# Fitting a helical minibinder to a PIN family toxin

How does a small protein grip a surface where hydrophobic side chains lie among charges and exposed backbone? It has to cover the greasy patches while giving polar groups partners in place of water. That is the problem at this site on the PIN family toxin component of a Nocardioidaceae toxin-antitoxin system.

Target sequence: MKTYERVLLDTHAYISLVSDPDRLSPTAYEAVIDIDTEVFVSAASLWEISTKTRLSRLLGGDTLAATFEDRTRLHVLERLPMDFNHSRLAGELDWDHRDPFDRMLAAQSMLENLPLVTKDSRLRAYESIHTIW

Starting binder, 75 residues: NLEKRYREYLQLFARFYRRLLRAGIKVEGSPDLQEYIRLISEEVGRDPAEVLRALEEVMARVKREAREEERRARQ

The binder meets the target with its first and second helices. All structures and changes in binding come from a computational model, not from measurement. Each variant is compared with the current lead, initially the starting binder. Residues belong to the binder unless assigned to the target.

## Arg15Leu

What happens when leucine replaces this first-helix arginine? The variant ranks worse and is set aside. Arg15 hydrogen-bonds to the target backbone at Val32, Asp34 and Thr37. Leucine's side chain cannot do so, a likely cause, though the model finds no reliable placement for the variant.

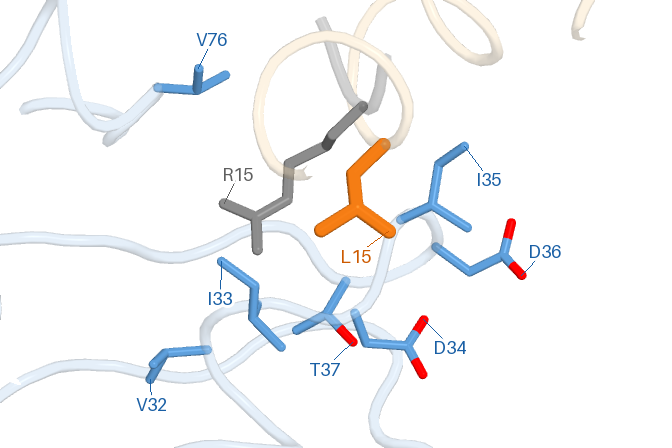
Arg15Leu overlaid on the lead's pose near target Val32, Asp34 and Thr37, with the old side chain gray, the new orange and the target's residues blue. Only one of the repeated predictions is pictured each time, with dashes for its possible hydrogen bonds; the text counts only contacts that most of the models share.

## Glu35Asp and Arg67Glu

What comes of shortening a second-helix acid and reversing a third-helix charge? Predicted affinity increases, making this the current lead. Glu35 lies near the like charge of target Asp70, whereas Asp35 forms a salt bridge with target Arg73. Position 67 has no steady target contact, so Asp35 seems the likelier contributor, but neither replacement is tested alone.

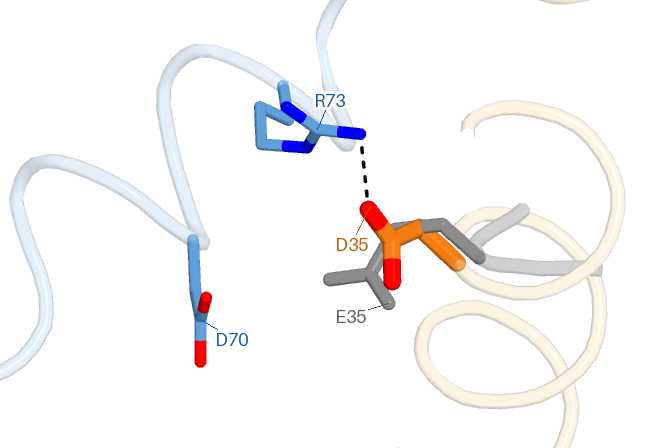
Glu35Asp beside target Asp70 and Arg73.

## Arg15Ile and Arg18Val

How do branched hydrocarbons fare in place of two first-helix arginines? By the model, this variant is far less likely to bind. Its pose is uncertain, but these side chains cannot reproduce Arg15's hydrogen bonds or Arg18's salt bridge to target Asp36, which probably explains the drop.

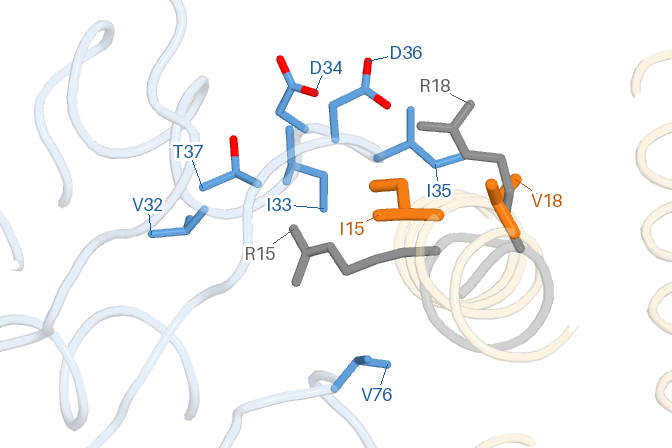
Arg15Ile and Arg18Val overlaid on the lead's pose near target Asp34, Ile35 and Asp36.

## Arg18Val and Glu43Tyr

What if Arg18Val instead accompanies a second-helix tyrosine? The modelled interaction gets weaker. Val18 still rests against target Ile35 but loses the bridge to target Asp36. Tyr43 trades a salt bridge with target Arg71 for a hydrogen bond to target Asp70. Either replacement could be responsible.

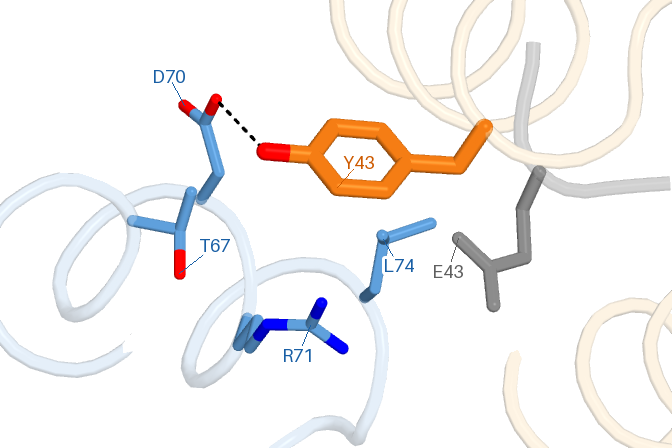
Glu43Tyr among target Asp70, Arg71 and Leu74.

## Ala14Arg and Arg19Asn

Does it matter where the first helix carries its positive charge? Predicted affinity decreases with this pair. Arg14 merely touches target Ile35, as alanine does, while Asn19 gives up the salt bridge to target Glu78. The relocated charge apparently finds no compensating partner.

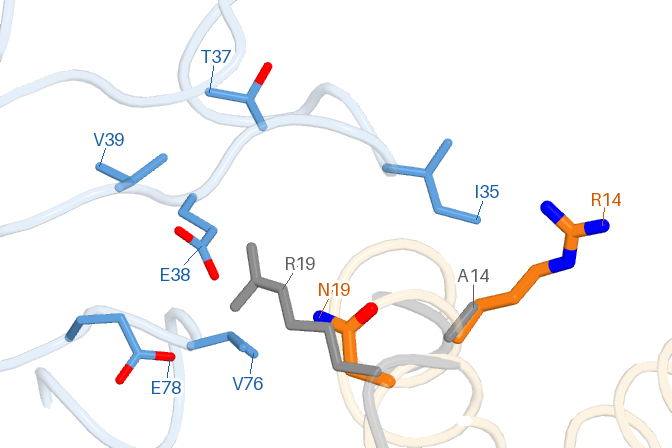
Ala14Arg and Arg19Asn with target Ile35, Glu38 and Glu78.

## Leu39Asp

How does an acid serve in place of this second-helix leucine? The modelled interface deteriorates. Leu39 nestles against target Asp70 and Leu74. Asp39 abandons that packing and pairs with target Arg73, which loses its bridges to binder Asp32 and Asp35. The new bridge seems to displace existing ones.

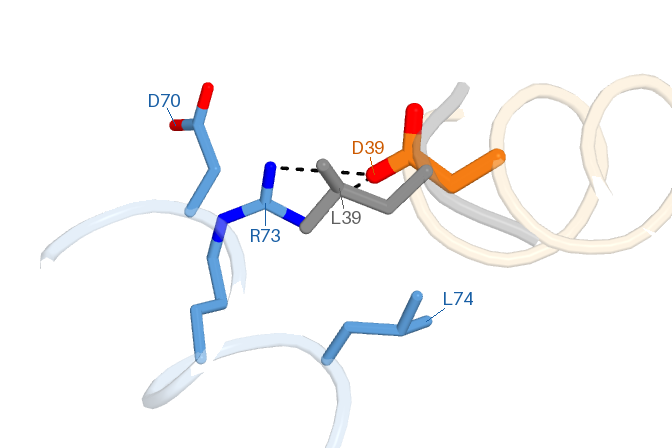
Leu39Asp facing target Asp70, Arg73 and Leu74.

## Ala14Tyr and Arg19Lys

What follows from an added ring and a different base on the first helix? The variant ranks far worse. Tyr14 still contacts target Ile35, and Lys19 keeps the bridge to target Glu78. Arg15 loses its hydrogen bond to target Val76, and Arg18 its packing against target Ile35, but these shifts hardly explain so large a fall.

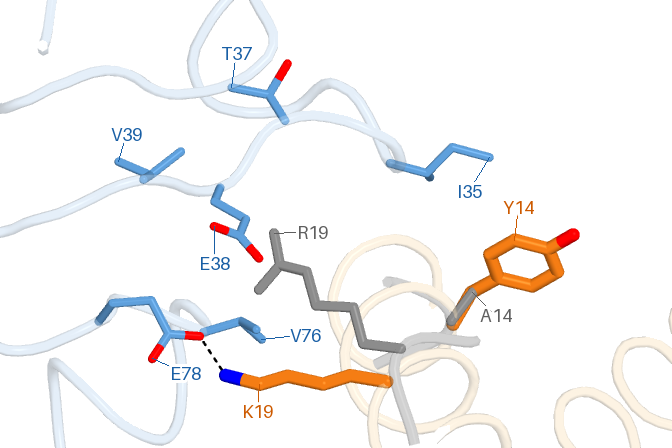
Ala14Tyr and Arg19Lys with target Ile35, Val76 and Glu78.

## Glu8Trp and Tyr9Leu

What is the effect of tryptophan and leucine early in the first helix? The model makes binding less likely. Trp8 keeps the hydrogen bond to target Tyr29 and also reaches target Leu17, Pro21 and His75. However, Leu9 lacks tyrosine's contact with that histidine, and Arg15 lets go of the target backbone at Asp34 and Thr37. These losses may outweigh the added packing.

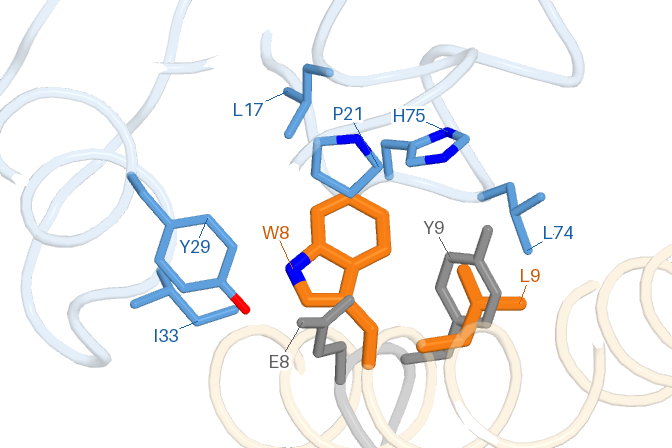
Glu8Trp and Tyr9Leu among target Pro21, Tyr29, Leu74 and His75.

## Tyr36Gln

How does glutamine compare with this second-helix tyrosine? The modelled interface improves, and the variant becomes the current lead. Tyr36 lies against target Arg73 and Val76 and hydrogen-bonds to the former's backbone, while Gln36 only grazes them. Arg15 gains a hydrogen bond to the backbone of target His75, so removing the ring may let the binder settle differently. The local contacts alone do not explain the gain.

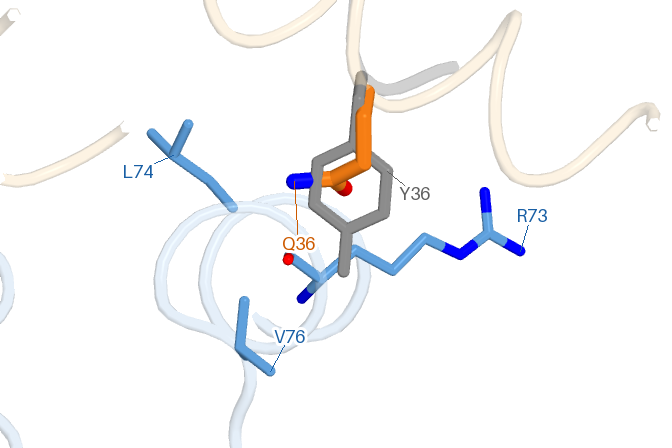
Tyr36Gln beside target Arg73, Leu74 and Val76.

## Leu12Ile and Arg15Trp

What do a leucine isomer and a large aromatic bring to the middle of the first helix? Predicted affinity decreases sharply, and no dependable pose emerges. Leu12 fits against target Ile33, His75 and Val76. Isoleucine may fit differently, and tryptophan is unlikely to match arginine's spread of hydrogen bonds.

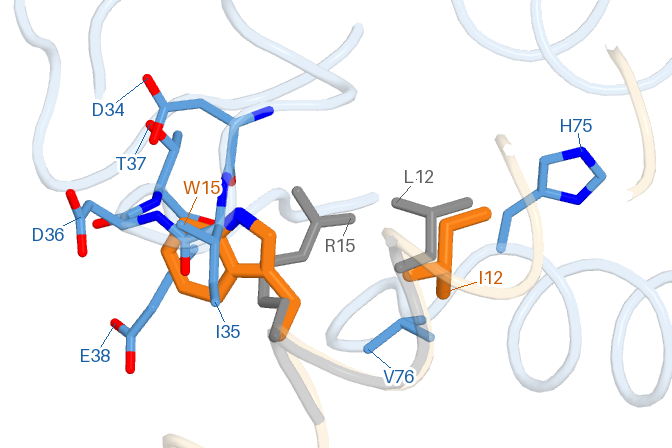
Leu12Ile and Arg15Trp overlaid on the lead's pose near target Asp34, Thr37, His75 and Val76.

## Glu8Asp

What changes when this first-helix acid is one carbon shorter? The modelled interaction gets stronger, so Asp8 joins the current lead. It preserves glutamate's hydrogen bond to target Tyr29 and its packing against target Tyr29 and Ile33. Lys4 now also hydrogen-bonds to that tyrosine, and Arg38 no longer sits near the like charge of target Arg73. The benefit may thus be indirect.

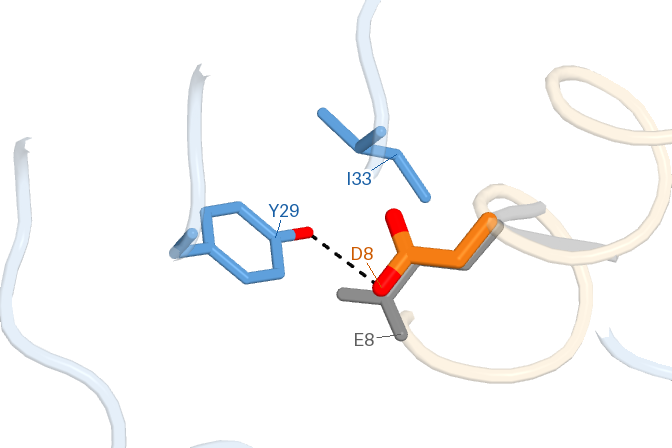
Glu8Asp beside target Tyr29 and Ile33.

## Asp8Val and Arg15Met

How does the first helix fare with two charges turned nonpolar? The variant ranks far worse and cannot be placed with confidence. Valine cannot hydrogen-bond to target Tyr29, and methionine, though long and flexible, offers the target backbone no donors. Both losses plausibly contribute.

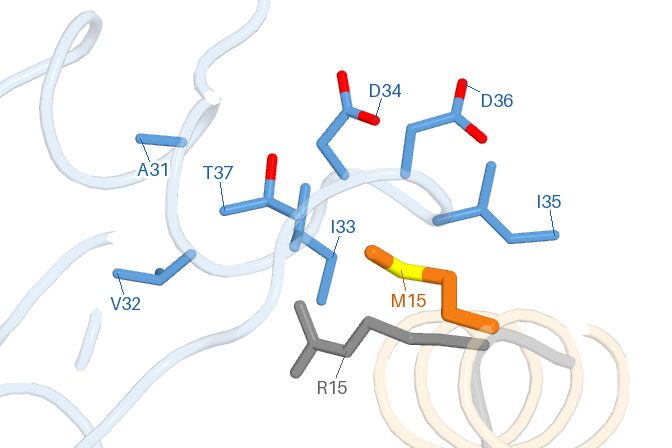
Arg15Met overlaid on the lead's pose near target Val32, Asp34 and Thr37.

## Gln11Trp

What does tryptophan do at this first-helix position? Predicted affinity decreases. Gln11 leans on target Ile33, and Trp11 keeps that contact, hydrogen-bonds to the same residue's backbone and reaches target Ile35. Arg5 comes near target Arg71, a possible repulsion, but the contacts give no clear explanation.

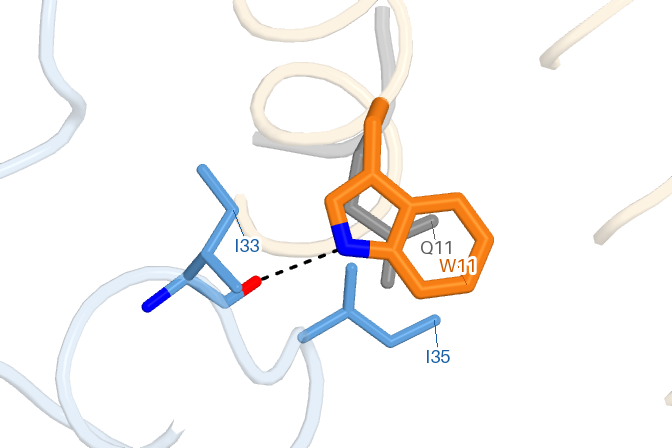
Gln11Trp beside target Ile33 and Ile35.

## Leu12Met and Glu43Ala

What results from methionine on the first helix and alanine on the second? This variant ranks better and takes over as the current lead. Like leucine, Met12 contacts target Ile33, His75 and Val76, perhaps fitting more easily because it is unbranched. Ala43 only brushes target Leu74 and forgoes the bridge to target Arg71, which appears dispensable here. Neither replacement can be credited separately.

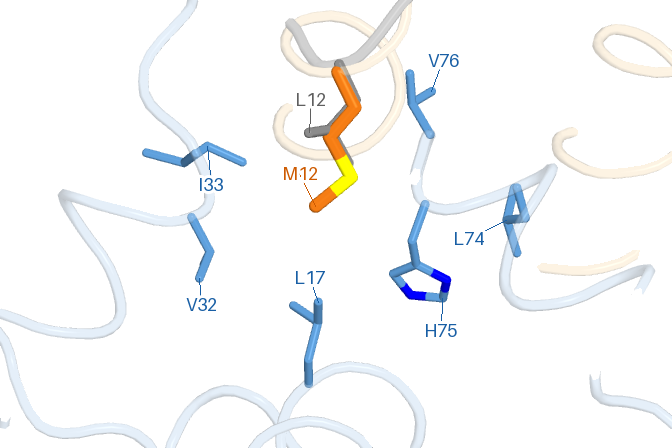
Leu12Met among target Ile33, His75 and Val76.

## Asp35Gln

What if this second-helix acid becomes a longer, neutral amide? Predicted affinity is about the same, and the current lead stays. A hydrogen bond and packing against target Arg73 take the place of the salt bridge, apparently an even exchange.

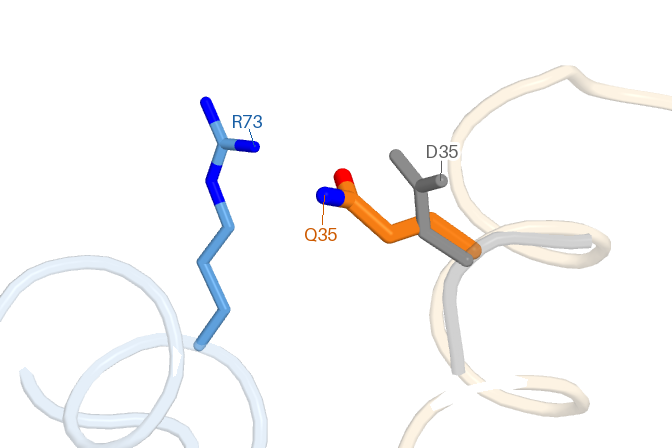
Asp35Gln beside target Arg73.

## Asp35Asn

And what of an amide the same size as aspartate? The ranking again holds roughly steady, so Asp35 is retained. Asn35 scarcely reaches target Arg73, suggesting that this bridge matters little. The earlier gain with Glu35Asp may owe more to removing glutamate from beside target Asp70, or to the accompanying Arg67Glu.

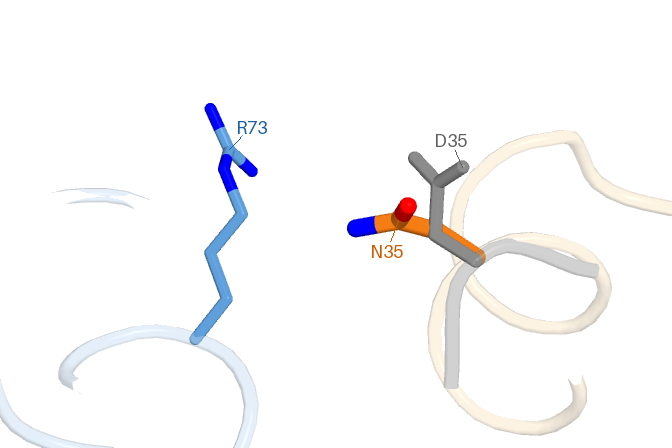
Asp35Asn beside target Arg73.

## Gln11Val and Ile40Glu

How do valine on the first helix and glutamate on the second perform together? The model rates binding far less likely and yields no trustworthy pose. Valine may alter Gln11's contact with target Ile33. Ile40 only skims target Leu74, so a charge there might instead disturb the binder's own packing, but the cause is unresolved.

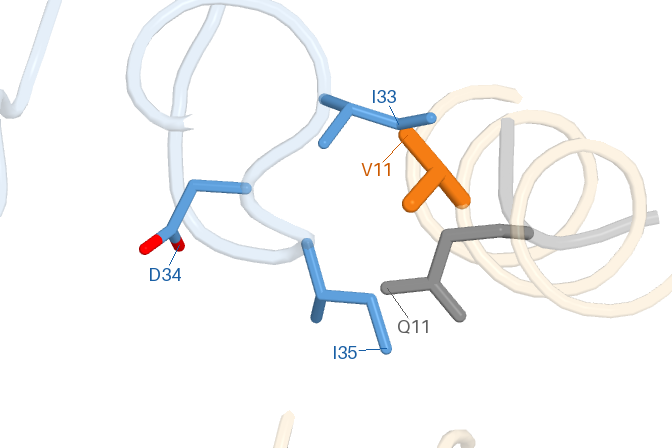
Gln11Val with target Ile33, Asp34 and Ile35.

## What the predictions favor

The best design carries Glu8Asp, Leu12Met, Glu35Asp, Tyr36Gln, Glu43Ala and Arg67Glu. It ranks far better than the start, and its interface is predicted with confidence.

Final sequence: NLEKRYRDYLQMFARFYRRLLRAGIKVEGSPDLQDQIRLISEAVGRDPAEVLRALEEVMARVKREAEEEERRARQ

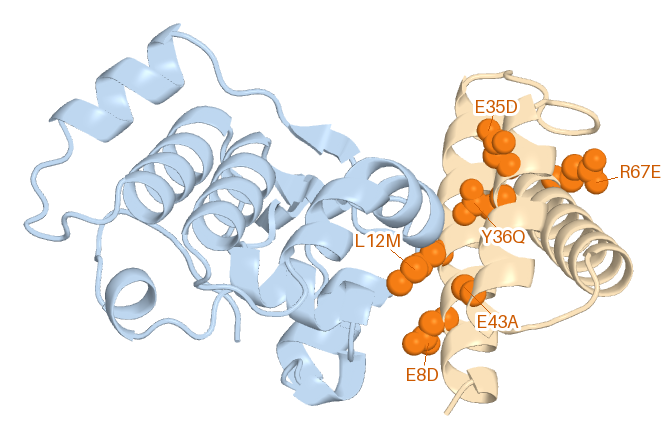
The final complex, with the target pale blue, the binder pale orange and side chains that differ from the start as orange spheres.

On the first helix, the predictions favor arginine at 15, donating hydrogen bonds to the target backbone at Val32, Asp34, Thr37, His75 and Val76. Arg18 pairs with target Asp36, and Arg19 with target Glu38 and Glu78. A short acid at 8 suits target Tyr29, while Tyr9, Met12 and Phe16 cover the patch formed by target Ile33, Leu74, His75 and Val76.

On the second helix, they favor hydrophobic leucine at 39 and glutamine at 36, which in the final model hydrogen-bonds to the target backbone at Arg73 and Leu74. Position 35 accepts aspartate or an amide, and 43 can be small.

They argue against hydrophobic replacements at 15, aspartate at 39 and tryptophan at 11. Paired replacements also suggest caution about giving up Arg18 or Arg19, adding bulk at 8 or 14, or placing an acid at 40.